# A minibinder on the surface of a lipoprotein

The binder covered a patch of loops and helix edges on its target, a periplasmic or secreted lipoprotein. One target loop offered tyrosine and proline rings flanked by basic side chains. Beside it lay a glycine-containing turn and the end of a helix, both with backbone groups available for hydrogen bonding.

Target sequence: MSELPPIAGRQVVKALGKIGYELDRQRGSHIILRQKAYPYRRITIPDHREVAKGTLRSIIRQAGLTMAEFKTLL

Starting binder sequence: RLNYDKRRARRAAERILARLEAIDDEDDGDASKDRLVRAIKADIRAAGVSVATFLAMQQQFMEELGFKPTRGTVAEQRRHKIRLLRAMIERLSQ

Predicted complex (target, then binder):
């Protein structure tokens, strides 16, 4: 079902950086990103070698992207 | 290609700008913020540009123009976004 290879949390962080998310802080195994422009949303990324697919879908939705759009950032 | 993306990004910025300028400062709550975010994304897509492309261009403009994130009330943050959008429209109209 999934069209994505396993994706590490750090890869998600890098991808979202391209659309204006930056590191806010890290709390253990959780990376918190914050948008650099209004509305300054925060998104939490697990710092795992592989982000669970359900979690990845939630992150992509929170970022306001379709899966296809997210793939263009990889 | 680039000019195509510029025209569509300008249109998106214009749609978002009009929406934000219509917001009363007193109507900015958490629930309205989620609805607003969805409306902004729809504005971008209705202009014919993907959300990823528009946001990447916005990030590039912020860097080029020295536009830094701001802290403050939600209304101050929204007004800061309006200034960014106006600057983008000016650059994309050249």
């Amino acid at each position: 079902m999934s069209e994505l290879p396993p994706i590490a949390g750090r890869q998600v962080v890098k991808a979202l950086g391209k659309i204006g998310y930056e590191l806010d802080r890290q709390r253990g195994s959780h990376i918190i990103l914050r948008q650099k422009a209004y509305p300054y949303r925060r998104i939490t990324i697990p710092d795992h070698r592989e982000v669970a697919k359900g979690t990845l879908r939630s992150i992509i939705r929170q970022a306001g992207l379709t899966m296809a759009e997210f793939k263009t950032l990889l | 290609r680039l000019n195509y993306d510029k025209r569509r990004a300008r249109r998106a910025a214009e749609r978002i700008l009009a929406r934000l300028e219509a917001i009363d400062d007193e109507d900015d709550g958490d629930a309205s913020k989620d609805r607003l975010v969805r409306a902004i994304k729809a504005d971008i897509r209705a202009a014919g540009v993907s959300v990823a492309t528009f946001l990447a261009m916005q990030q590039q403009f912020m860097e080029e123009l020295g536009f830094k994130p701001t802290r403050g009330t939600v209304a101050e943050q929204r007004r800061h976004k309006i200034r960014l959008l106006r600057a983008m429209i000016e650059r994309l109209s050249q």

Every verdict on binding came from a predicted interface, so structures and outcomes alike were computed, not measured.

In the 94-residue starting minibinder, helix 2 ran from target Y38, P39 and R41 to target G64 and E69. Helix 3 reached from target L65 and E69 across to target I19, G20 and K36, while the following loop and helix 4 met target Y38 and Y40. Each trial altered the template, meaning the best design up to that point. Residues below belong to the binder unless marked as the target's.

## The target's tyrosine loop and neighboring helix

Trial 1 tested V37L in helix 2, which was predicted to match the template. Valine had rested against target P39, and the longer leucine reached target R41 as well. Extra nonpolar contact alone apparently added little, and the template stayed unchanged.

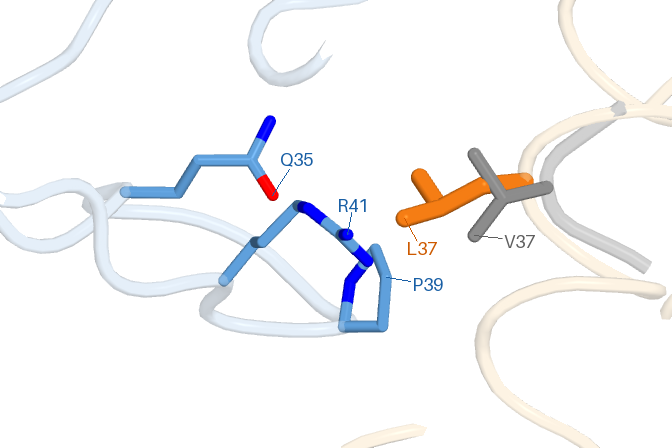
V37L beside target Q35, P39 and R41, with the old side chain gray, the new one orange and target residues blue. Dashes in these pictures mark polar contacts in a single prediction; the discussion ignores those that don't recur across predictions.

In trial 2, the likely effect of L55Y with K81V was weaker predicted binding. L55 in helix 3 had lain against target I19, while K81 in helix 4 had touched target Y38 and hydrogen-bonded to its backbone. The variant could not be placed reliably, so its contacts were unknown. Tyrosine may have been too bulky, or valine too short, and neither was kept.

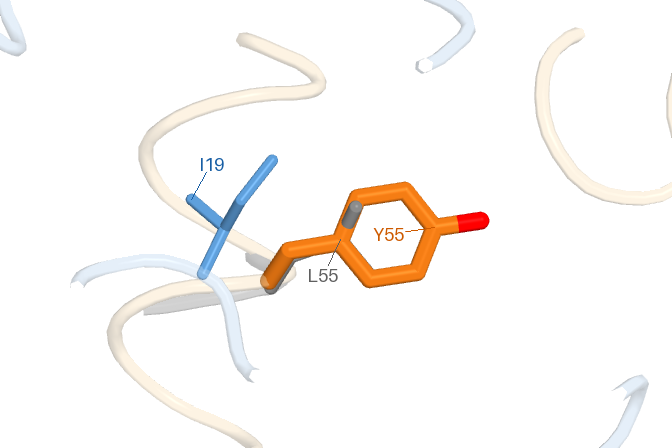
L55Y near target I19, with the variant laid onto the earlier design's pose.

The takeaway for Q58A, in trial 3, was that modelled binding deteriorated sharply. Q58 in helix 3 had only grazed target A37, and the alanine variant had no dependable placement. So faint a contact did not explain so large a loss. Glutamine stayed.

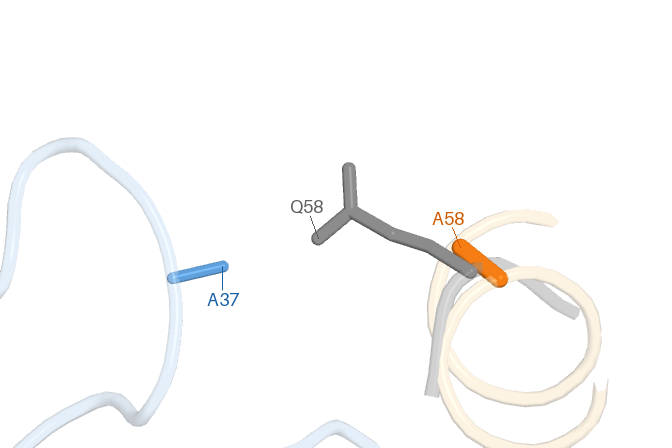
Q58A beside target A37.

Trial 4 introduced K81M, whose predicted standing was level with the template. Methionine still leaned on target Y38 but gave up the hydrogen bond to its backbone. R78 also left that tyrosine, and R71 approached the like charge of target R34. The lysine's hydrogen bond seemed dispensable, although the template retained K81.

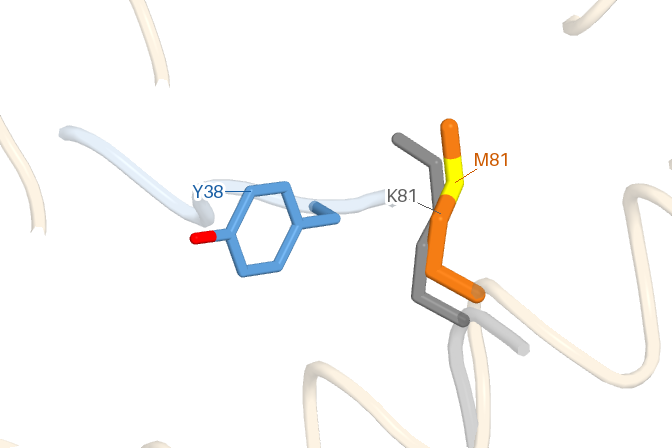
K81M beside target Y38.

The likely effect of V37H, in trial 5, was stronger computed binding. Where valine had touched target P39, histidine lay against target R41 and hydrogen-bonded to the backbone of target Q62. Leucine had reached the same arginine without benefit, which suggested that histidine's polar ring mattered more than reach alone. V37H entered the template.

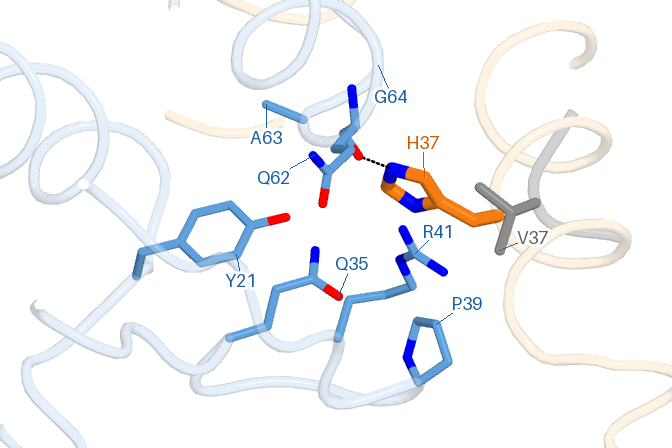
V37H among target Q35, P39, R41 and Q62.

For I40M with V74S, in trial 6, the takeaway was that predicted binding improved. In helix 2, the flexible methionine settled onto target P39, which isoleucine had scarcely reached. Position 74 in helix 4 only skimmed target Y38 before and after. K33 gained contact with target Y38 and R41, and H37 traded its bond to target Q62 for contact with target P39. Better coverage of the proline was a plausible cause, but neither mutation was tested alone. Both were carried forward.

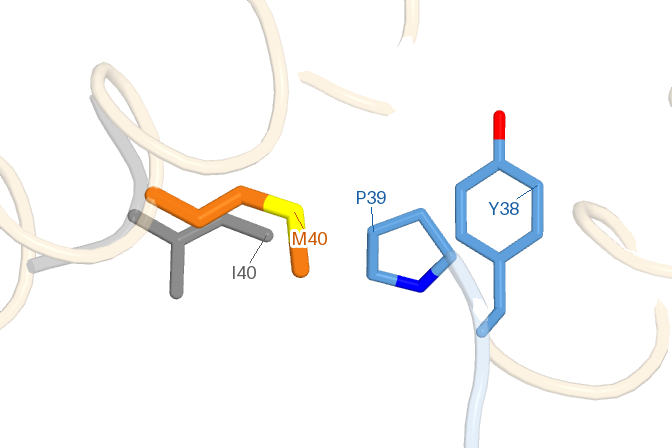
I40M beside target Y38 and P39.

Trial 7 made Q59N in helix 3, and it was predicted to outperform the template by a wide margin. Glutamine had simply rested on target G20. Asparagine touched target I19 and G20 and formed hydrogen bonds to target K36 and the backbone of target G17 and K18. Meanwhile, H37 left target P39 and regained its bond to target Q62.

Carbonyls at the end of a helix lack their usual partners within it, and shortening the side chain by one carbon probably placed the amide where it could satisfy them. N59 joined the template.

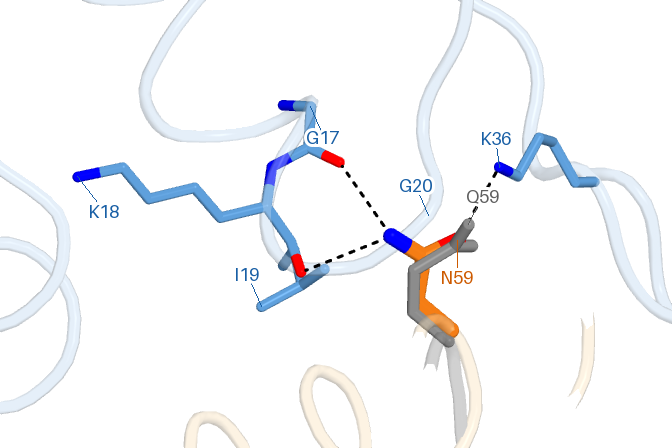
Q59N among target G17, K18, I19, G20 and K36.

## Around the target's basic side chains

In trial 8, the likely effect of H37D with N59E was that modelled binding became neither stronger nor weaker. Aspartate hydrogen-bonded to target Q35 in place of Q62 and touched target P39 and R41. Glutamate lost asparagine's backbone bonds but formed a salt bridge with target K36. Elsewhere, K41 gained a bond to the backbone of target A63, and K81 lost its bond to target Y38. Gains and losses may have cancelled, and the template stood.

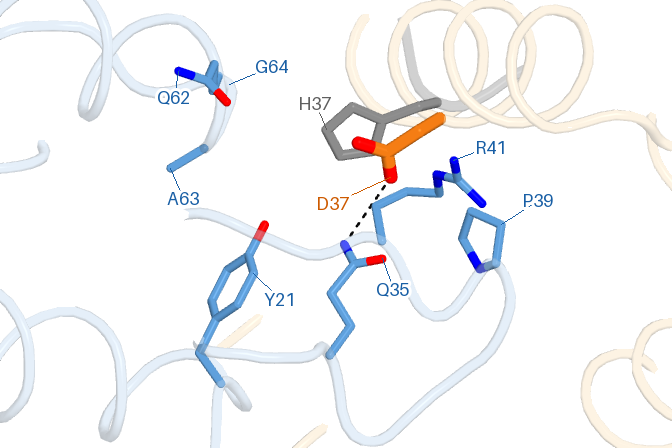
H37D among target Q35, P39, R41 and Q62.

The takeaway for L20W with H37Y, in trial 9, was that predicted binding deteriorated. Tryptophan in helix 1 made fuller contact with target Y38, while tyrosine touched target P39 and R41 and bonded to the backbone of target A63 instead of Q62. However, M40 left target P39, and D28 and K81 lost hydrogen bonds to target Y38. The larger rings may have displaced useful neighbors, and both were dropped.

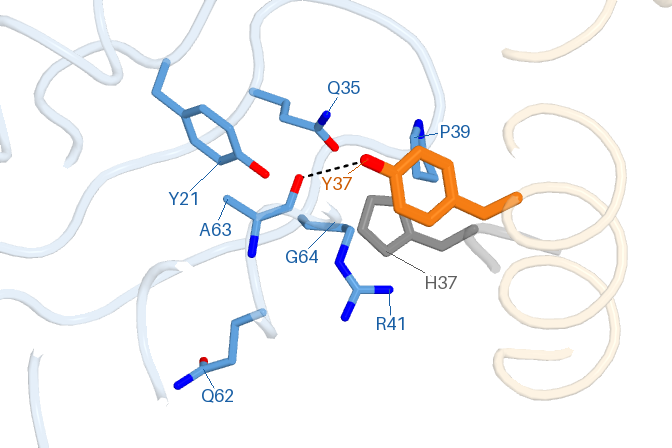
H37Y among target P39, R41, Q62 and A63.

Trial 10 tested D30E in helix 2, which matched the template in the predictions. Aspartate had no steady partner, whereas the longer glutamate formed a salt bridge with target R41. Surface ion pairs often barely repay the cost of shedding water, which may have applied here. D30 remained.

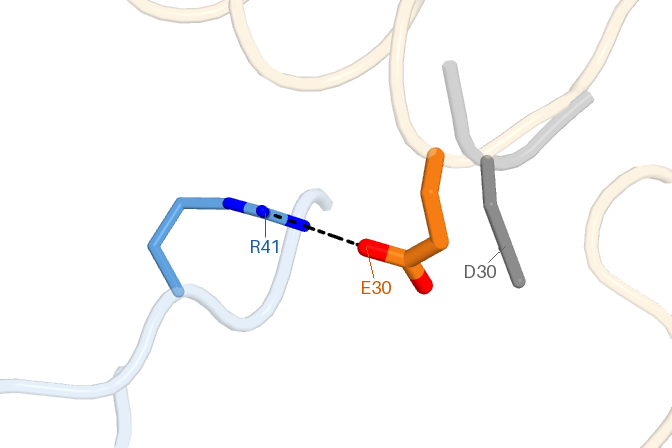
D30E beside target R41.

The likely effect of D34R with T70I, in trial 11, was stronger predicted binding. In helix 2, arginine replaced a salt bridge to target R41 with a nearby like charge, ordinarily an unfavorable exchange. Loop position 70 kept its backbone hydrogen bond to target Y40. H37 shifted its bond from target Q62 to Q35 and regained target P39, while D28 lost its bond to target Y38 and P69 left target K36. Contacts at the mutated positions did not explain the gain, and the pair entered the template together.

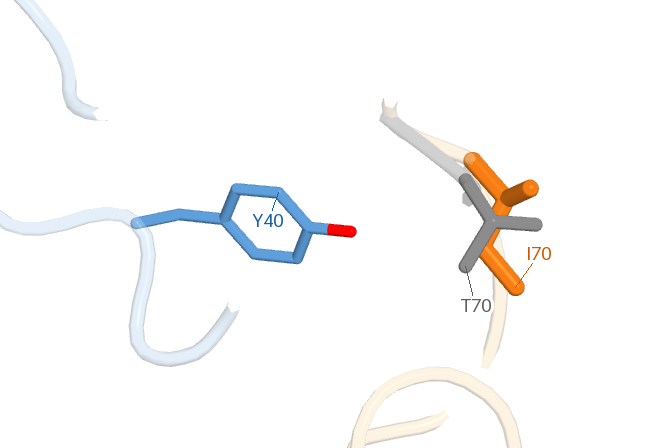
T70I beside target Y40.

## The target's glycine turn and the binder's periphery

For K41E with R71L, in trial 12, the takeaway was that computed binding held steady. Position 41 in helix 2 lay against target G64 with either charge, and loop position 71 had no lasting target contact in either form. D30 and H37 lost polar contacts, perhaps offset by R34 moving away from the like charge of target R41. Neither mutation was adopted.

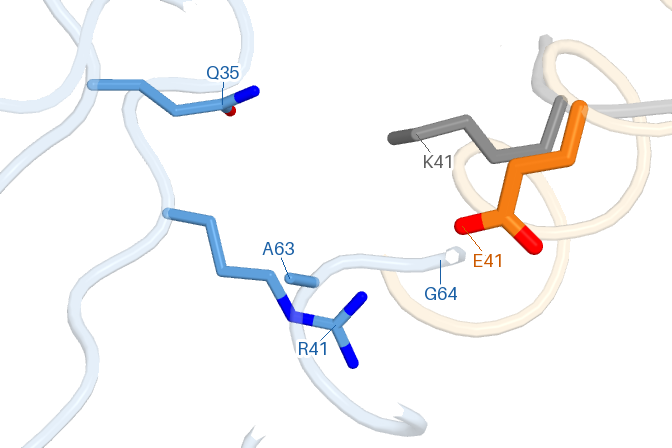
K41E among target Q35, R41, A63 and G64.

Trial 13 combined K6P and E26P, with a predicted standing about equal to the template's. Neither position, in helix 1 and a loop respectively, engaged the target before or after, which probably explained the indifference. P69 shifted from target Y40 to K36, and the template was left alone.

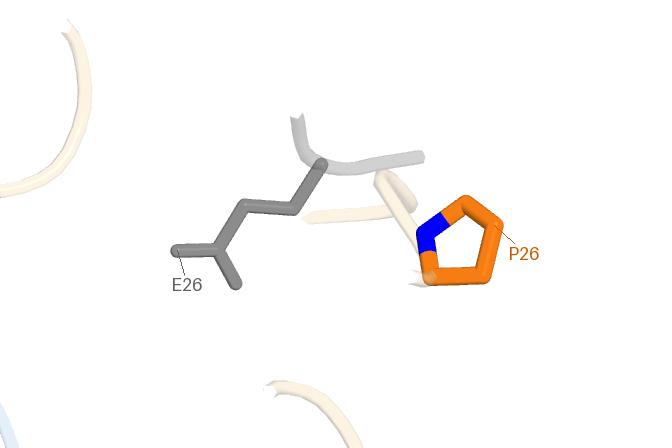
E26P with the old binder laid onto the new pose and no target residue close enough to draw.

In trial 14, the likely effect of R45K with L84Y was much weaker modelled binding. R45 in helix 2 had bonded to the backbone of target G64 while forming a salt bridge with target E69. Lysine kept the charge but did neither, plausibly because it lacked arginine's broad, branched tip. Tyrosine in helix 4 only brushed target A37 and Y38, much as leucine had brushed the former, and H37 and N59 lost bonds to target Q35 and G17, respectively. Either mutation could have contributed, and both were set aside.

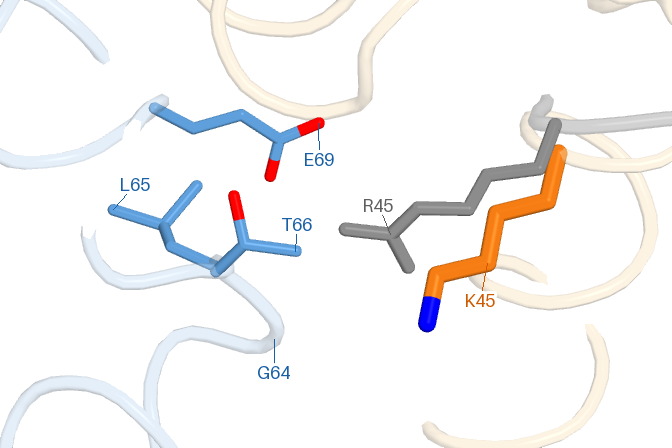
R45K among target G64, L65, T66 and E69.

## Along the target's rings and across to the turn

The takeaway for H37L, in trial 15, was that predicted binding deteriorated. Leucine preserved contact with target P39 and R41 but could not hydrogen-bond to target Q35. New contacts from D28 to target Y38 and from A52 to target L73 evidently did not compensate. This single mutation supported the inference that polarity mattered here, and histidine stayed.

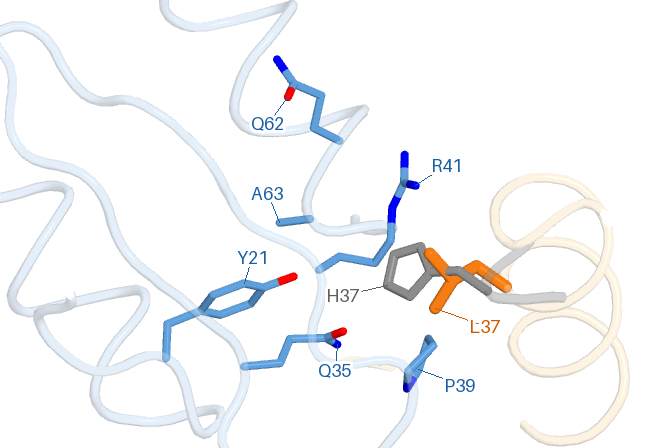
H37L among target Q35, P39 and R41.

Trial 16 introduced S74Y, which was predicted to underperform the template. Despite its size, tyrosine touched target Y38 as faintly as serine had. Among several shifts elsewhere, K33 gained a bond to the backbone of target P39, H37 lost its bond to target Q35, and P69 left target Y40. The cost appeared indirect, and serine was retained.

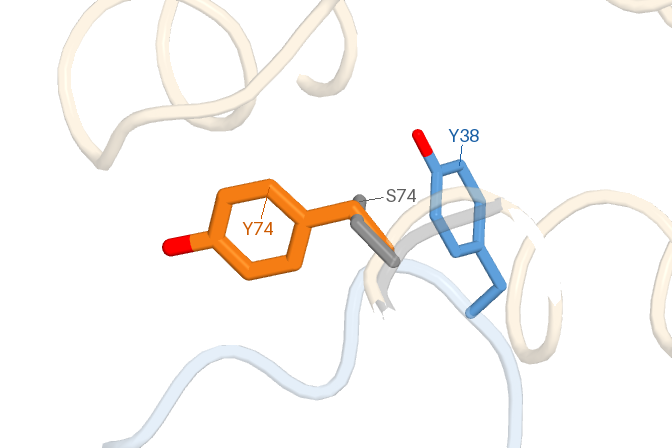
S74Y beside target Y38.

The likely effect of M40R with K81I, in trial 17, was far weaker computed binding. Arginine exchanged methionine's contact with target P39 for a bond to the backbone of target Y38, while isoleucine kept contact with that tyrosine and added target A37. H37 lost target Q35 and P39, and D30 lost its salt bridge to target R41. Uncovering the proline may have been costly, though the two mutations were not separated. Neither was kept.

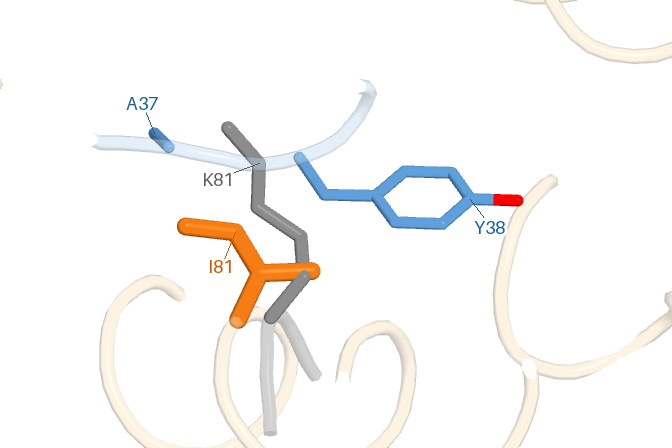
K81I beside target A37 and Y38.

For H37Y with Q77V, in trial 18, the takeaway was that modelled binding declined. Tyrosine again bonded to the backbone of target A63, this time replacing histidine's bond to target Q35. Valine in helix 4 kept glutamine's contact with target Y40 and added target Y38, while D30 and R34 disengaged from target R41. Tyrosine at 37 had now appeared in two losing pairs, suggesting a poor fit without proving it. The template was unchanged.

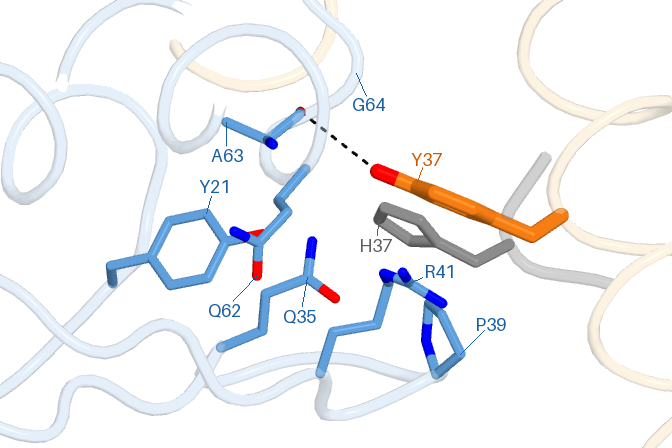
H37Y among target Q35, P39, R41 and A63.

Trial 19 paired V51H with L84F and was predicted to fall far short of the template. At the start of helix 3, histidine kept the backbone bond to target E69 but abandoned valine's contact with target L65, bonding to the backbone of target G64 instead. Phenylalanine made no steady target contact, and D30 and H37 lost interactions. Losing a snug nonpolar contact or crowding the binder at position 84 could each have been responsible. Both mutations were discarded.

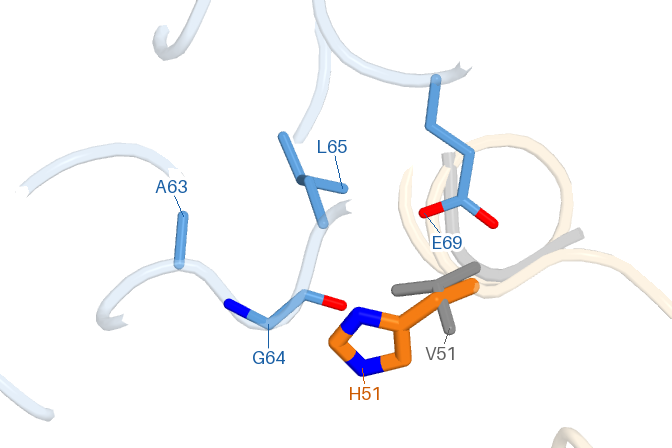
V51H among target A63, G64, L65 and E69.

## The whole interface

The best design overall came from trial 11 and carried D34R, V37H, I40M, Q59N, T70I and V74S. Its interface was modelled with confidence, and it was predicted to bind far better than the start.

Final binder sequence: RLNYDKRRARRAAERILARLEAIDDEDDGDASKRRLHRAMKADIRAAGVSVATFLAMQNQFMEELGFKPIRGTSAEQRRHKIRLLRAMIERLSQ

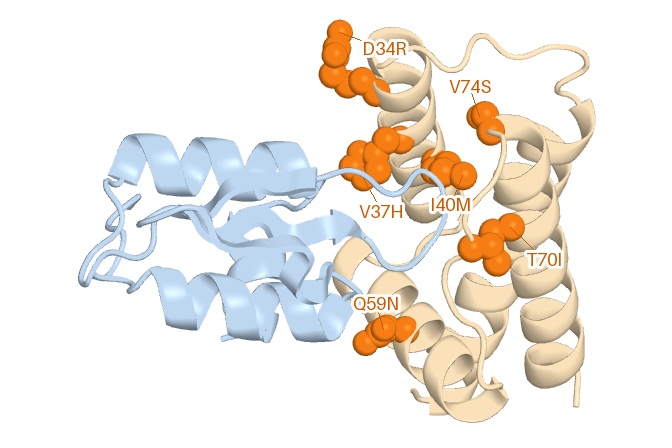
The final complex, with the target pale blue, the binder pale orange and side chains that differ from the start as orange spheres.

## What the target wanted from a binder

The predictions most clearly favored a short amide at position 59, able to hydrogen-bond to the backbone at target G17 and to target K36. At 37 they favored histidine, a polar ring near target Q35, P39 and R41, over valine or leucine. Aspartate at 37 and glutamate at 59 were tolerated together.

Paired mutations gave less certain support to methionine at 40 against target P39, arginine at 45 bridging target G64 and E69, valine at 51 against target L65, and leucine at 55 against target I19. R34, I70 and S74 also arrived in favorable pairs, so their individual worth remained unknown. Position 81 accepted either lysine or methionine, both long enough to lie along target Y38.

The predictions argued against alanine in place of Q58 and tyrosine at 74, and more tentatively against large aromatics at 37, 55 and 84. An added salt bridge or extra bulk did not suffice. Overall, they favored close nonpolar cover for the target's rings, combined with polar side chains just long enough to meet their hydrogen-bonding partners.